User: One proline stands out at this site: it sits in a loop of the target, secondary thiamine-phosphate synthase from Gammaproteobacteria, and two tryptophans and a phenylalanine of a nanobody all pack against it. Here are the sequences I'm starting from.
Target: MHSASTVLSLQTRGGQLVEFTTELERWVAQQPITEGLCSVWLRHTSAGLIVCENADPDVQRDLRRYLWDLVPDGDTRFVHTAEGPDDMPAHVRSVLTGCQLSIPIIAGQLQLGTWQGVFVWEFRAQSHRRTLAVSLLGV
Starting nanobody: DVQLQESGGGLVQAGGSLRLSCAASGSVSRFPSMGWWRQAPGKEREFVARIIRSTDIYLADSVKGRFTISIDSAENTLALQMNRLKPEDTAVYYCFAANSRGYWGQGTQVTVSS

Folding the sequences together gives this model.
Amino acid sequence: MHSASTVLSLQTRGGQLVEFTTELERWVAQQPITEGLCSVWLRHTSAGLIVCENADPDVQRDLRRYLWDLVPDGDTRFVHTAEGPDDMPAHVRSVLTGCQLSIPIIAGQLQLGTWQGVFVWEFRAQSHRRTLAVSLLGV
Amino acid sequence: DVQLQESGGGLVQAGGSLRLSCAASGSVSRFPSMGWWRQAPGKEREFVARIIRSTDIYLADSVKGRFTISIDSAENTLALQMNRLKPEDTAVYYCFAANSRGYWGQGTQVTVSS
Repeated sequence: MHSASTVLSLQTRGGQLVEFTTELERWVAQQPITEGLCSVWLRHTSAGLIVCENADPDVQRDLRRYLWDLVPDGDTRFVHTAEGPDDMPAHVRSVLTGCQLSIPIIAGQLQLGTWQGVFVWEFRAQSHRRTLAVSLLGV
Repeated sequence: DVQLQESGGGLVQAGGSLRLSCAASGSVSRFPSMGWWRQAPGKEREFVARIIRSTDIYLADSVKGRFTISIDSAENTLALQMNRLKPEDTAVYYCFAANSRGYWGQGTQVTVSS
């Protein structure tokens, strides 16, 4: 049984989907693991971690519009407003999208399909640096 | 049963070249993933190079531009061409092959003298 861990750091702009598929694949390729799981954990409460189609930018544009319409900045239903109008909406978006991925490894390869990319989704209006904890466990 | 056998190691002067080979029982085509790791005395085994599906190549930063990994179909081997060798490249080099299981070779010594 083998295990390995690393931390990835990504720079984001407001509302951005930042793909890290290549970086993750490159790191996994350096591990002598053939069958197992790659766990990715987003260490933040105001950003999301998703698998999304990475071929057509219209998909990402539609997802952003839809999610911000569903959970708009400045929604007056929120009582937590001390950190600005986009803070609680970002937390809600984070709850809805999650902070974890579990990706199988078979024959030394992450089992992402042809059109699947892995993304950090910035839910705040300003730029941030977001960190991911990554672990592999397998044989 | 899978057996991996490395060859091509030896003593070489700094700046020189060596070519390592790894033979797999049966055929190297049985393994979607093959690569090389190395272990220097007193250190942990470290990644050198990996080739996946005979097309996707990954190299450690310390060897990029100097080492080349390939599948030699004619010889039915995994190859590692090592150029511009440095004393820091001195290690036992291990072949690794993977399908649903992972397999290691016995290792071949590479010694780079200054």
What holds the two together, and how far can I trust the answers?

Model: The proline is the target's P32, and the nanobody residues on it are W37, F96 and W104. Nearby, the binder's F47 packs on the target's Q30, its R50 side chain hydrogen-bonds to the backbone of A29 and Q31, and its Y58 packs on R26 and A29. In CDR3, the binder's A98 touches T34. Numbers run sequentially along each chain, not by an antibody scheme. As for trust, both the complexes and the binding effects come from computer models, not from experiments. I'll compare each variant with the parent sequence, meaning the best design so far.

User: Start with A98 in CDR3, a small side chain against the target's T34. Does the A98I variant lose affinity for the target?

Model: No, it is predicted to gain affinity, and by a large margin. Alanine packed only on T34, whereas isoleucine packs on T34, A107 and G108. The likely reason is size: a larger greasy side chain covers more of this surface. The binder's own P32, in CDR1, loses its contact with A107 in the process. A98I is carried forward into the parent sequence.

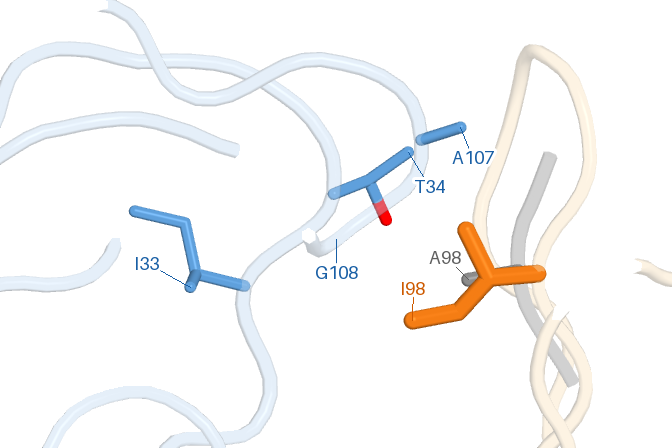
A98I in close-up, with the old side chain gray, the new one orange and the target's I33, T34, A107 and G108 blue. Here and below, any dashes link polar atoms that lie close in one sampled model; a bond that most other predictions lack is treated as absent in the text.

User: Now a pair: Y58Q in CDR2, where tyrosine packs on the target's R26 and A29, plus I98F at the position we just changed. Evaluate how Y58Q+I98F affects this binder compared with the parent sequence.

Model: It probably underperforms the parent by a wide margin. The model gives no reliable placement for this variant, so the new contacts of Q58 and F98 can't be read. Glutamine gives up tyrosine's aromatic ring, which may matter beside R26 and A29, but the two mutations came together and neither can be blamed alone. The parent stays as it was.

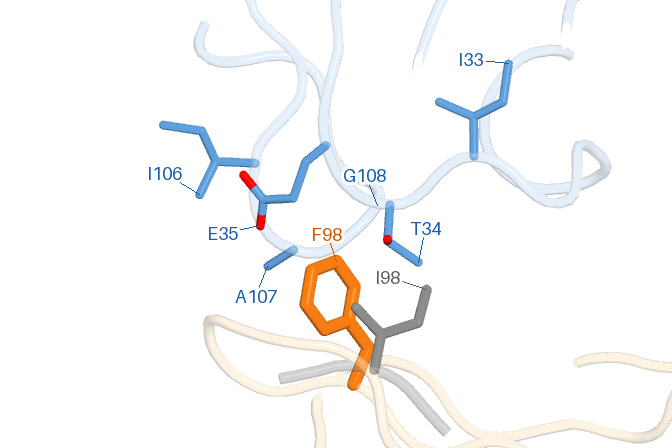
I98F in close-up, with the target's I33, T34, E35, I106, A107 and G108.

User: Next, R50W in CDR2, F96W in CDR3 and R101Y, also in CDR3, where arginine only grazes the target's T34. Does R50W+F96W+R101Y weaken or strengthen binding to the target?

Model: It weakens it, according to the prediction, and heavily. In the parent, R50 hydrogen-bonds to the backbone of A29 and Q31 and F96 packs on P32. The variant's own interface is too uncertain to interpret. One plausible cost is at position 50, since tryptophan can't replace arginine's charge or its several hydrogen-bonding groups. The shares of the three mutations remain unknown, and none is kept.

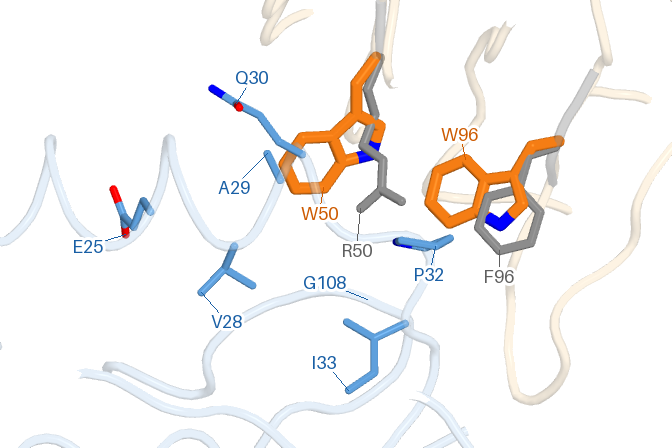
R50W and F96W, laid onto the earlier design's pose, with the target's E25, V28, A29, Q30, P32, I33 and G108.

User: Try P32A in CDR1, I52F in CDR2 and N99S in CDR3. In the parent, I52 packs on the target's Q109, N99 lies at the edge of T34 and A107, and the binder's P32 has no lasting contact. Does P32A+I52F+N99S sacrifice binding strength?

Model: No, predicted strength improves, by a plain margin. F52 still packs on Q109 and now reaches G108 too, which fits phenylalanine being the larger side chain. A32 comes only marginally near A107, S99 makes no lasting contact, and I98 gives up G108. The new contact makes I52F a reasonable suspect for the gain, but no variant separates the three. All of them join the parent sequence.

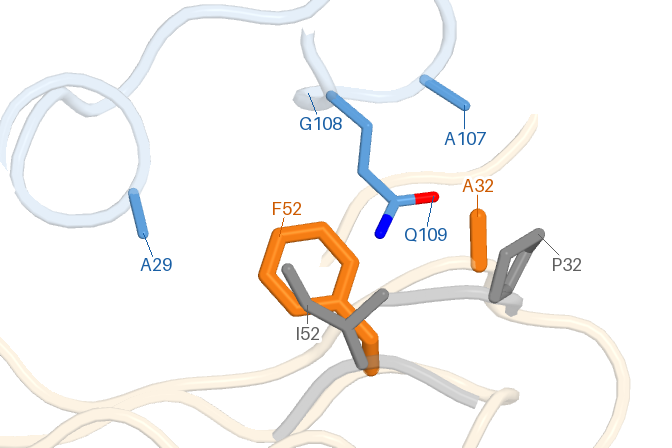
I52F and P32A in close-up, with the target's A29, A107, G108 and Q109.

User: Then D56T in CDR2, where aspartate sits at the fringe of the target's Q109, and S99Y in CDR3, which replaces the serine just introduced. Is the D56T+S99Y variant worse at binding the target than the parent sequence?

Model: No, it is predicted to be better, again by a plain margin. The contacts don't say why: T56 loses even the marginal approach to Q109, and Y99 touches nothing on the target consistently, just as S99 didn't. The credit belongs to the pair, with the cause left open. Both mutations are carried forward.

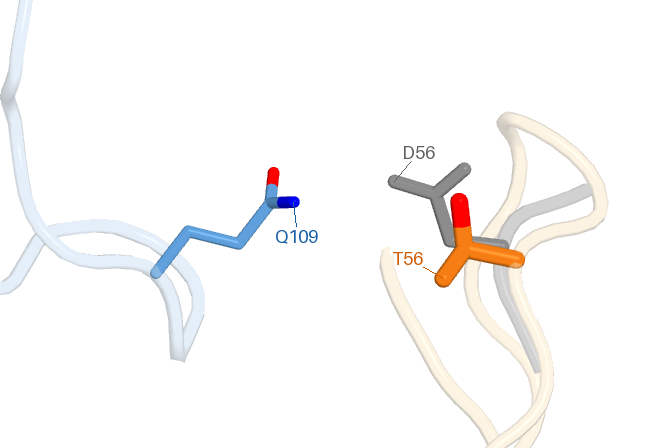
D56T in close-up, with the target's Q109.

User: R30, in CDR1, has no lasting contact with the target. Does the R30S variant lose affinity for it?

Model: No, predicted affinity is preserved. S30 makes no lasting contact either, so swapping a long charged side chain for a small polar one changes little at the interface. The parent sequence keeps R30.

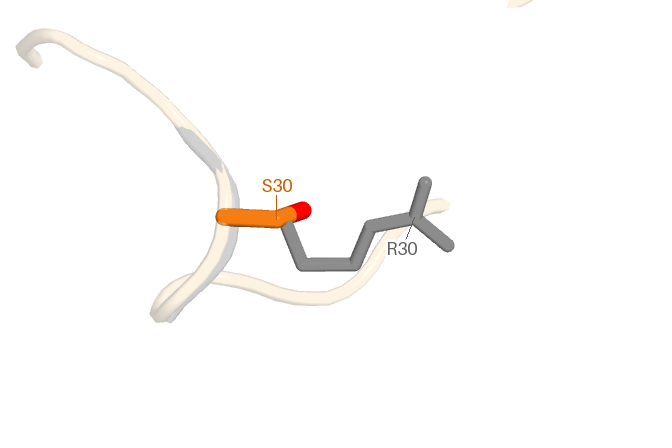
R30S in close-up, with no target residue near enough to draw.

User: What if R30S is joined by S54R and T55G, two CDR2 mutations at positions that also lack target contacts? Evaluate how R30S+S54R+T55G affects this binder compared with the parent sequence.

Model: It probably matches the parent. None of the three positions has a steady target contact before or after, even with arginine at 54. That agrees with these positions lying outside the working interface. The parent is unchanged.

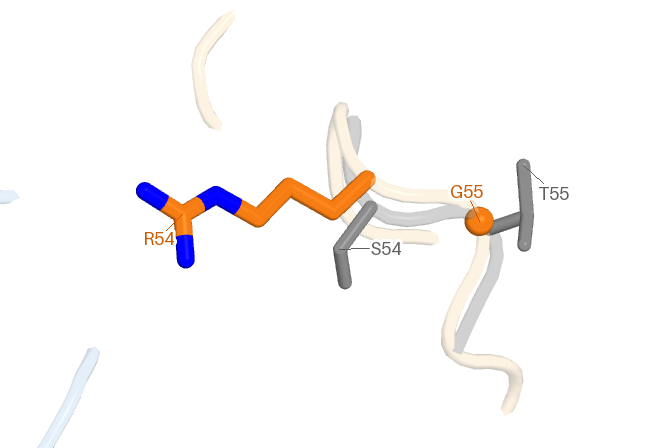
S54R and T55G in close-up, with no target residue near enough to draw.

User: Back to the proline. F96, in CDR3, packs on the target's P32. Does F96V weaken or strengthen binding to the target?

Model: It is predicted to weaken it, by a large margin. V96 makes no steady contact with the target, probably because valine is smaller and has no aromatic ring to lay against the proline. Other contacts go as well: F52 no longer packs on G108, and the hydrogen bond from the backbone of the binder's G102 to T34 disappears. This mutation stands alone, so the loss is its own. F96 stays.

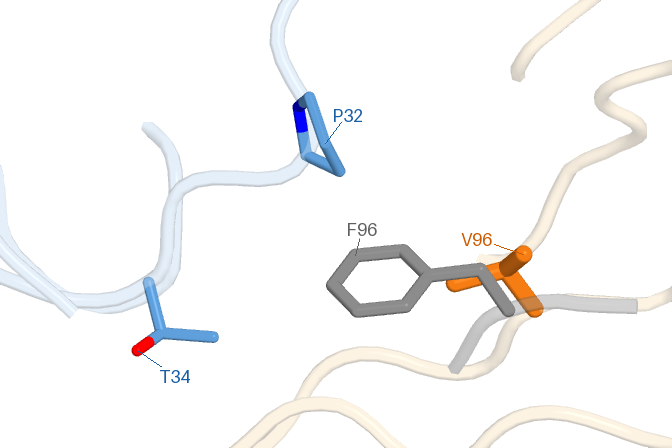
F96V in close-up, with the target's P32 and T34.

User: Take the CDR2 pair without the CDR1 change. Does S54R+T55G sacrifice binding strength?

Model: No, predicted strength is preserved. Neither R54 nor G55 gains a lasting target contact, just as S54 and T55 had none. Adding a positive charge at 54 therefore seems to bring no benefit here, and the parent is kept.

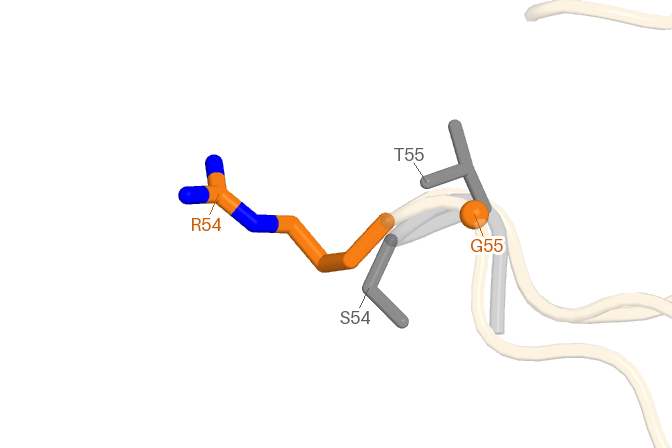
S54R and T55G in close-up on the current parent, with no target residue near enough to draw.

User: Now Y58H and L59E in CDR2 with R101Q in CDR3. Y58 still packs on the target's R26 and A29, L59 touches nothing steadily, and R101 only skirts T34. Is the Y58H+L59E+R101Q variant worse at binding the target than the parent sequence?

Model: Yes, it is predicted to be much worse. The modelled placement is again unreliable, so the replacements' contacts can't be judged. Histidine is smaller than tyrosine and lacks its hydroxyl, which might cost contact with R26 and A29, but three mutations changed at once. The parent stands.

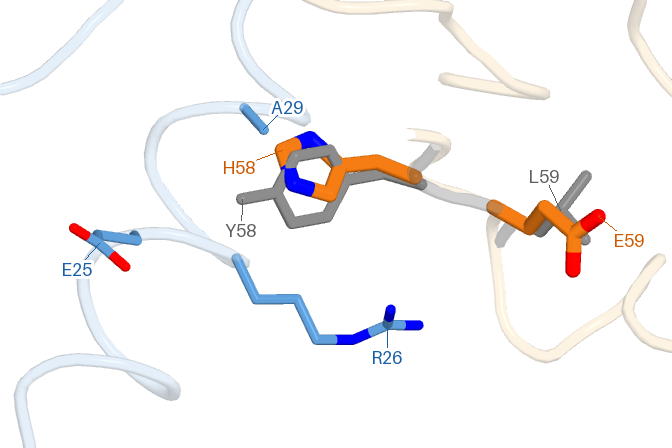
Y58H and L59E, laid onto the earlier design's pose, with the target's E25, R26 and A29.

User: Let's isolate position 58, then. Does the Y58L variant lose affinity for the target?

Model: Yes, affinity is predicted to be lost, and the drop is large. L58 still packs on A29 but no longer on R26, and F52 loses G108. Leucine is greasy but has neither an aromatic ring nor a hydroxyl, so hydrophobicity alone is apparently not enough here. With a single mutation, the cost clearly belongs to position 58. Y58 remains.

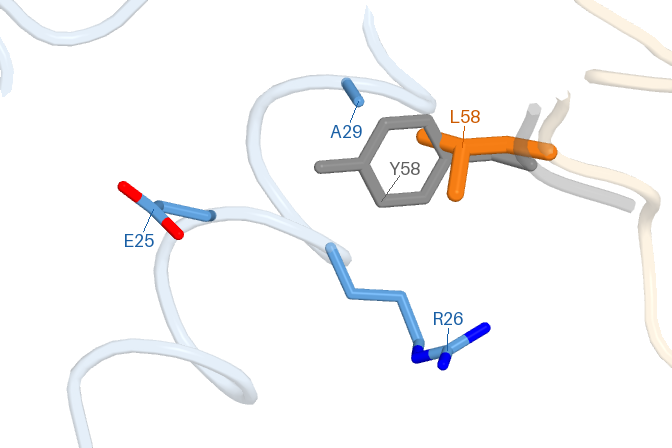
Y58L in close-up, with the target's E25, R26 and A29.

User: R50 in CDR2 hydrogen-bonds to the backbone of the target's A29 and Q31. Evaluate how R50K, together with L59Y, affects this binder compared with the parent sequence.

Model: It probably underperforms the parent by a wide margin. K50 keeps a hydrogen bond to the backbone of A29 and packs on that residue, but the one to Q31 is gone. Lysine has the same charge with fewer hydrogen-bonding groups, which may be why it can't serve both. Y59 makes no steady contact, and F52 loses G108. Because L59Y came along, R50K can't take all the blame. Neither is kept.

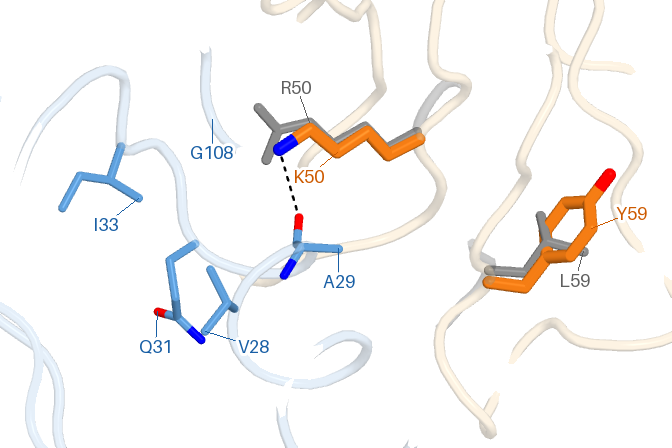
R50K and L59Y in close-up, with the target's V28, A29, Q31, I33 and G108.

User: Another combination: Y58S in CDR2 and R101A in CDR3. Does Y58S+R101A weaken or strengthen binding to the target?

Model: The prediction is that it weakens it, heavily. No dependable interface emerges for the variant. Serine keeps a hydroxyl but loses the ring and most of the bulk that Y58 sets against R26 and A29, a likely cost given the Y58L result. R101A may contribute too. The parent is retained.

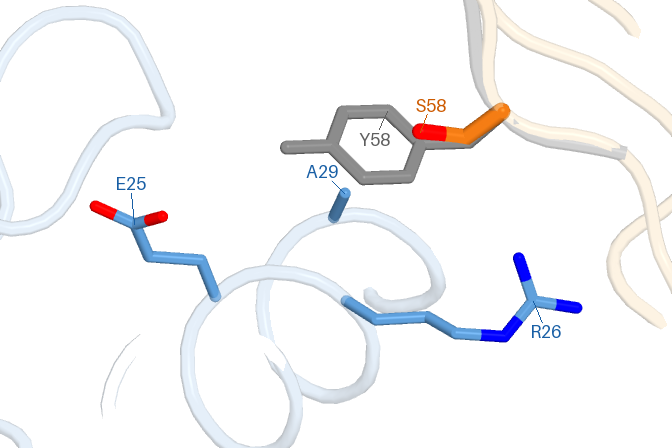
Y58S, laid onto the earlier design's pose, with the target's E25, R26 and A29.

User: G102, in CDR3, uses its backbone to hydrogen-bond to the target's T34. Does G102E sacrifice binding strength?

Model: Yes, predicted strength is sacrificed, and by a large margin. Yet the backbone hydrogen bond to T34 survives, so the listed contacts don't explain the loss. Glutamate brings bulk and negative charge where glycine had no side chain, and one or both may be unwelcome. G102 stays.

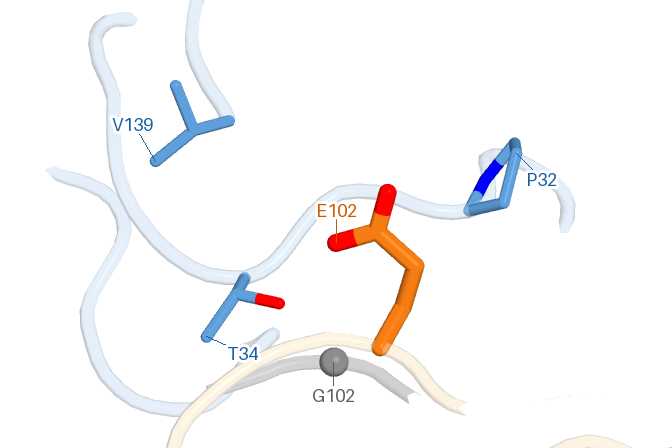
G102E in close-up, with the target's P32, T34 and V139.

User: Last, a finer test of CDR3, where I98 packs on the target's T34 and A107. Is the I98V variant worse at binding the target than the parent sequence?

Model: Yes, it is predicted to be worse, by a plain margin. V98 packs on the same two residues, so the contact pattern doesn't separate them. Valine is slightly smaller, and perhaps it fills the space less well. I98 is kept.

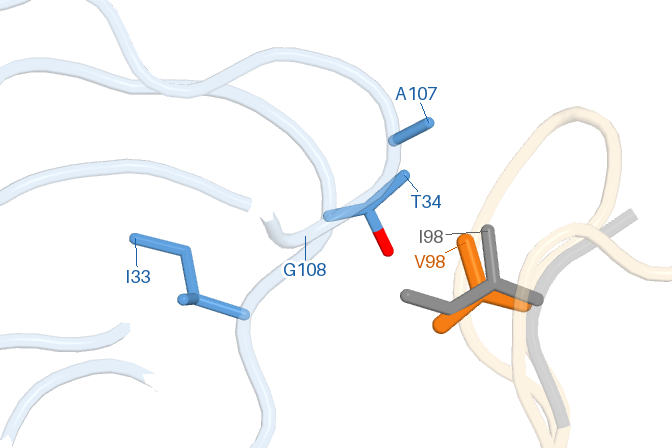
I98V in close-up, with the target's I33, T34, A107 and G108.

User: So which design comes out on top?

Model: The parent sequence that emerged from D56T+S99Y. Relative to the start it carries P32A, I52F, D56T, A98I and N99Y, and it is predicted to bind far better.
Final nanobody: DVQLQESGGGLVQAGGSLRLSCAASGSVSRFASMGWWRQAPGKEREFVARIFRSTTIYLADSVKGRFTISIDSAENTLALQMNRLKPEDTAVYYCFAIYSRGYWGQGTQVTVSS

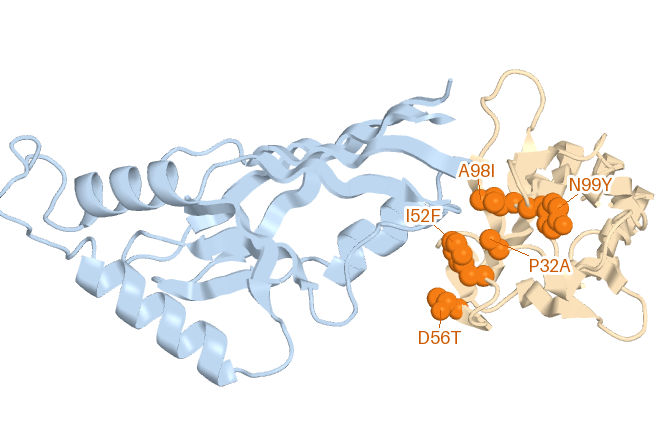
The whole final complex, with the target pale blue, the binder pale orange and the side chains that differ from the start as orange spheres.

User: What does this target want from a binder?

Model: The predictions favor a large aromatic side chain on the target's P32. F96 serves there beside W37 and W104, and valine is too little; tryptophan at 96 was seen only in a failing combination. Position 58 favors tyrosine against R26 and A29: leucine fails alone, while glutamine, histidine and serine fail in company. Position 50 favors arginine, whose side chain reaches the backbone of both A29 and Q31, though lysine and tryptophan were each tested alongside other changes.

Against T34 and A107, position 98 favors a mid-sized greasy side chain: isoleucine beats alanine and valine, while phenylalanine's failure is clouded by Y58Q. Phenylalanine at 52 looks useful against G108 and Q109, but its share of the gain is unproven. Keep glycine at 102, and avoid glutamate there. Positions 30, 54 and 55 tolerate the changes tried, so they offer freedom more than predicted affinity. The gain from D56T+S99Y is worth keeping, but not worth turning into a rule.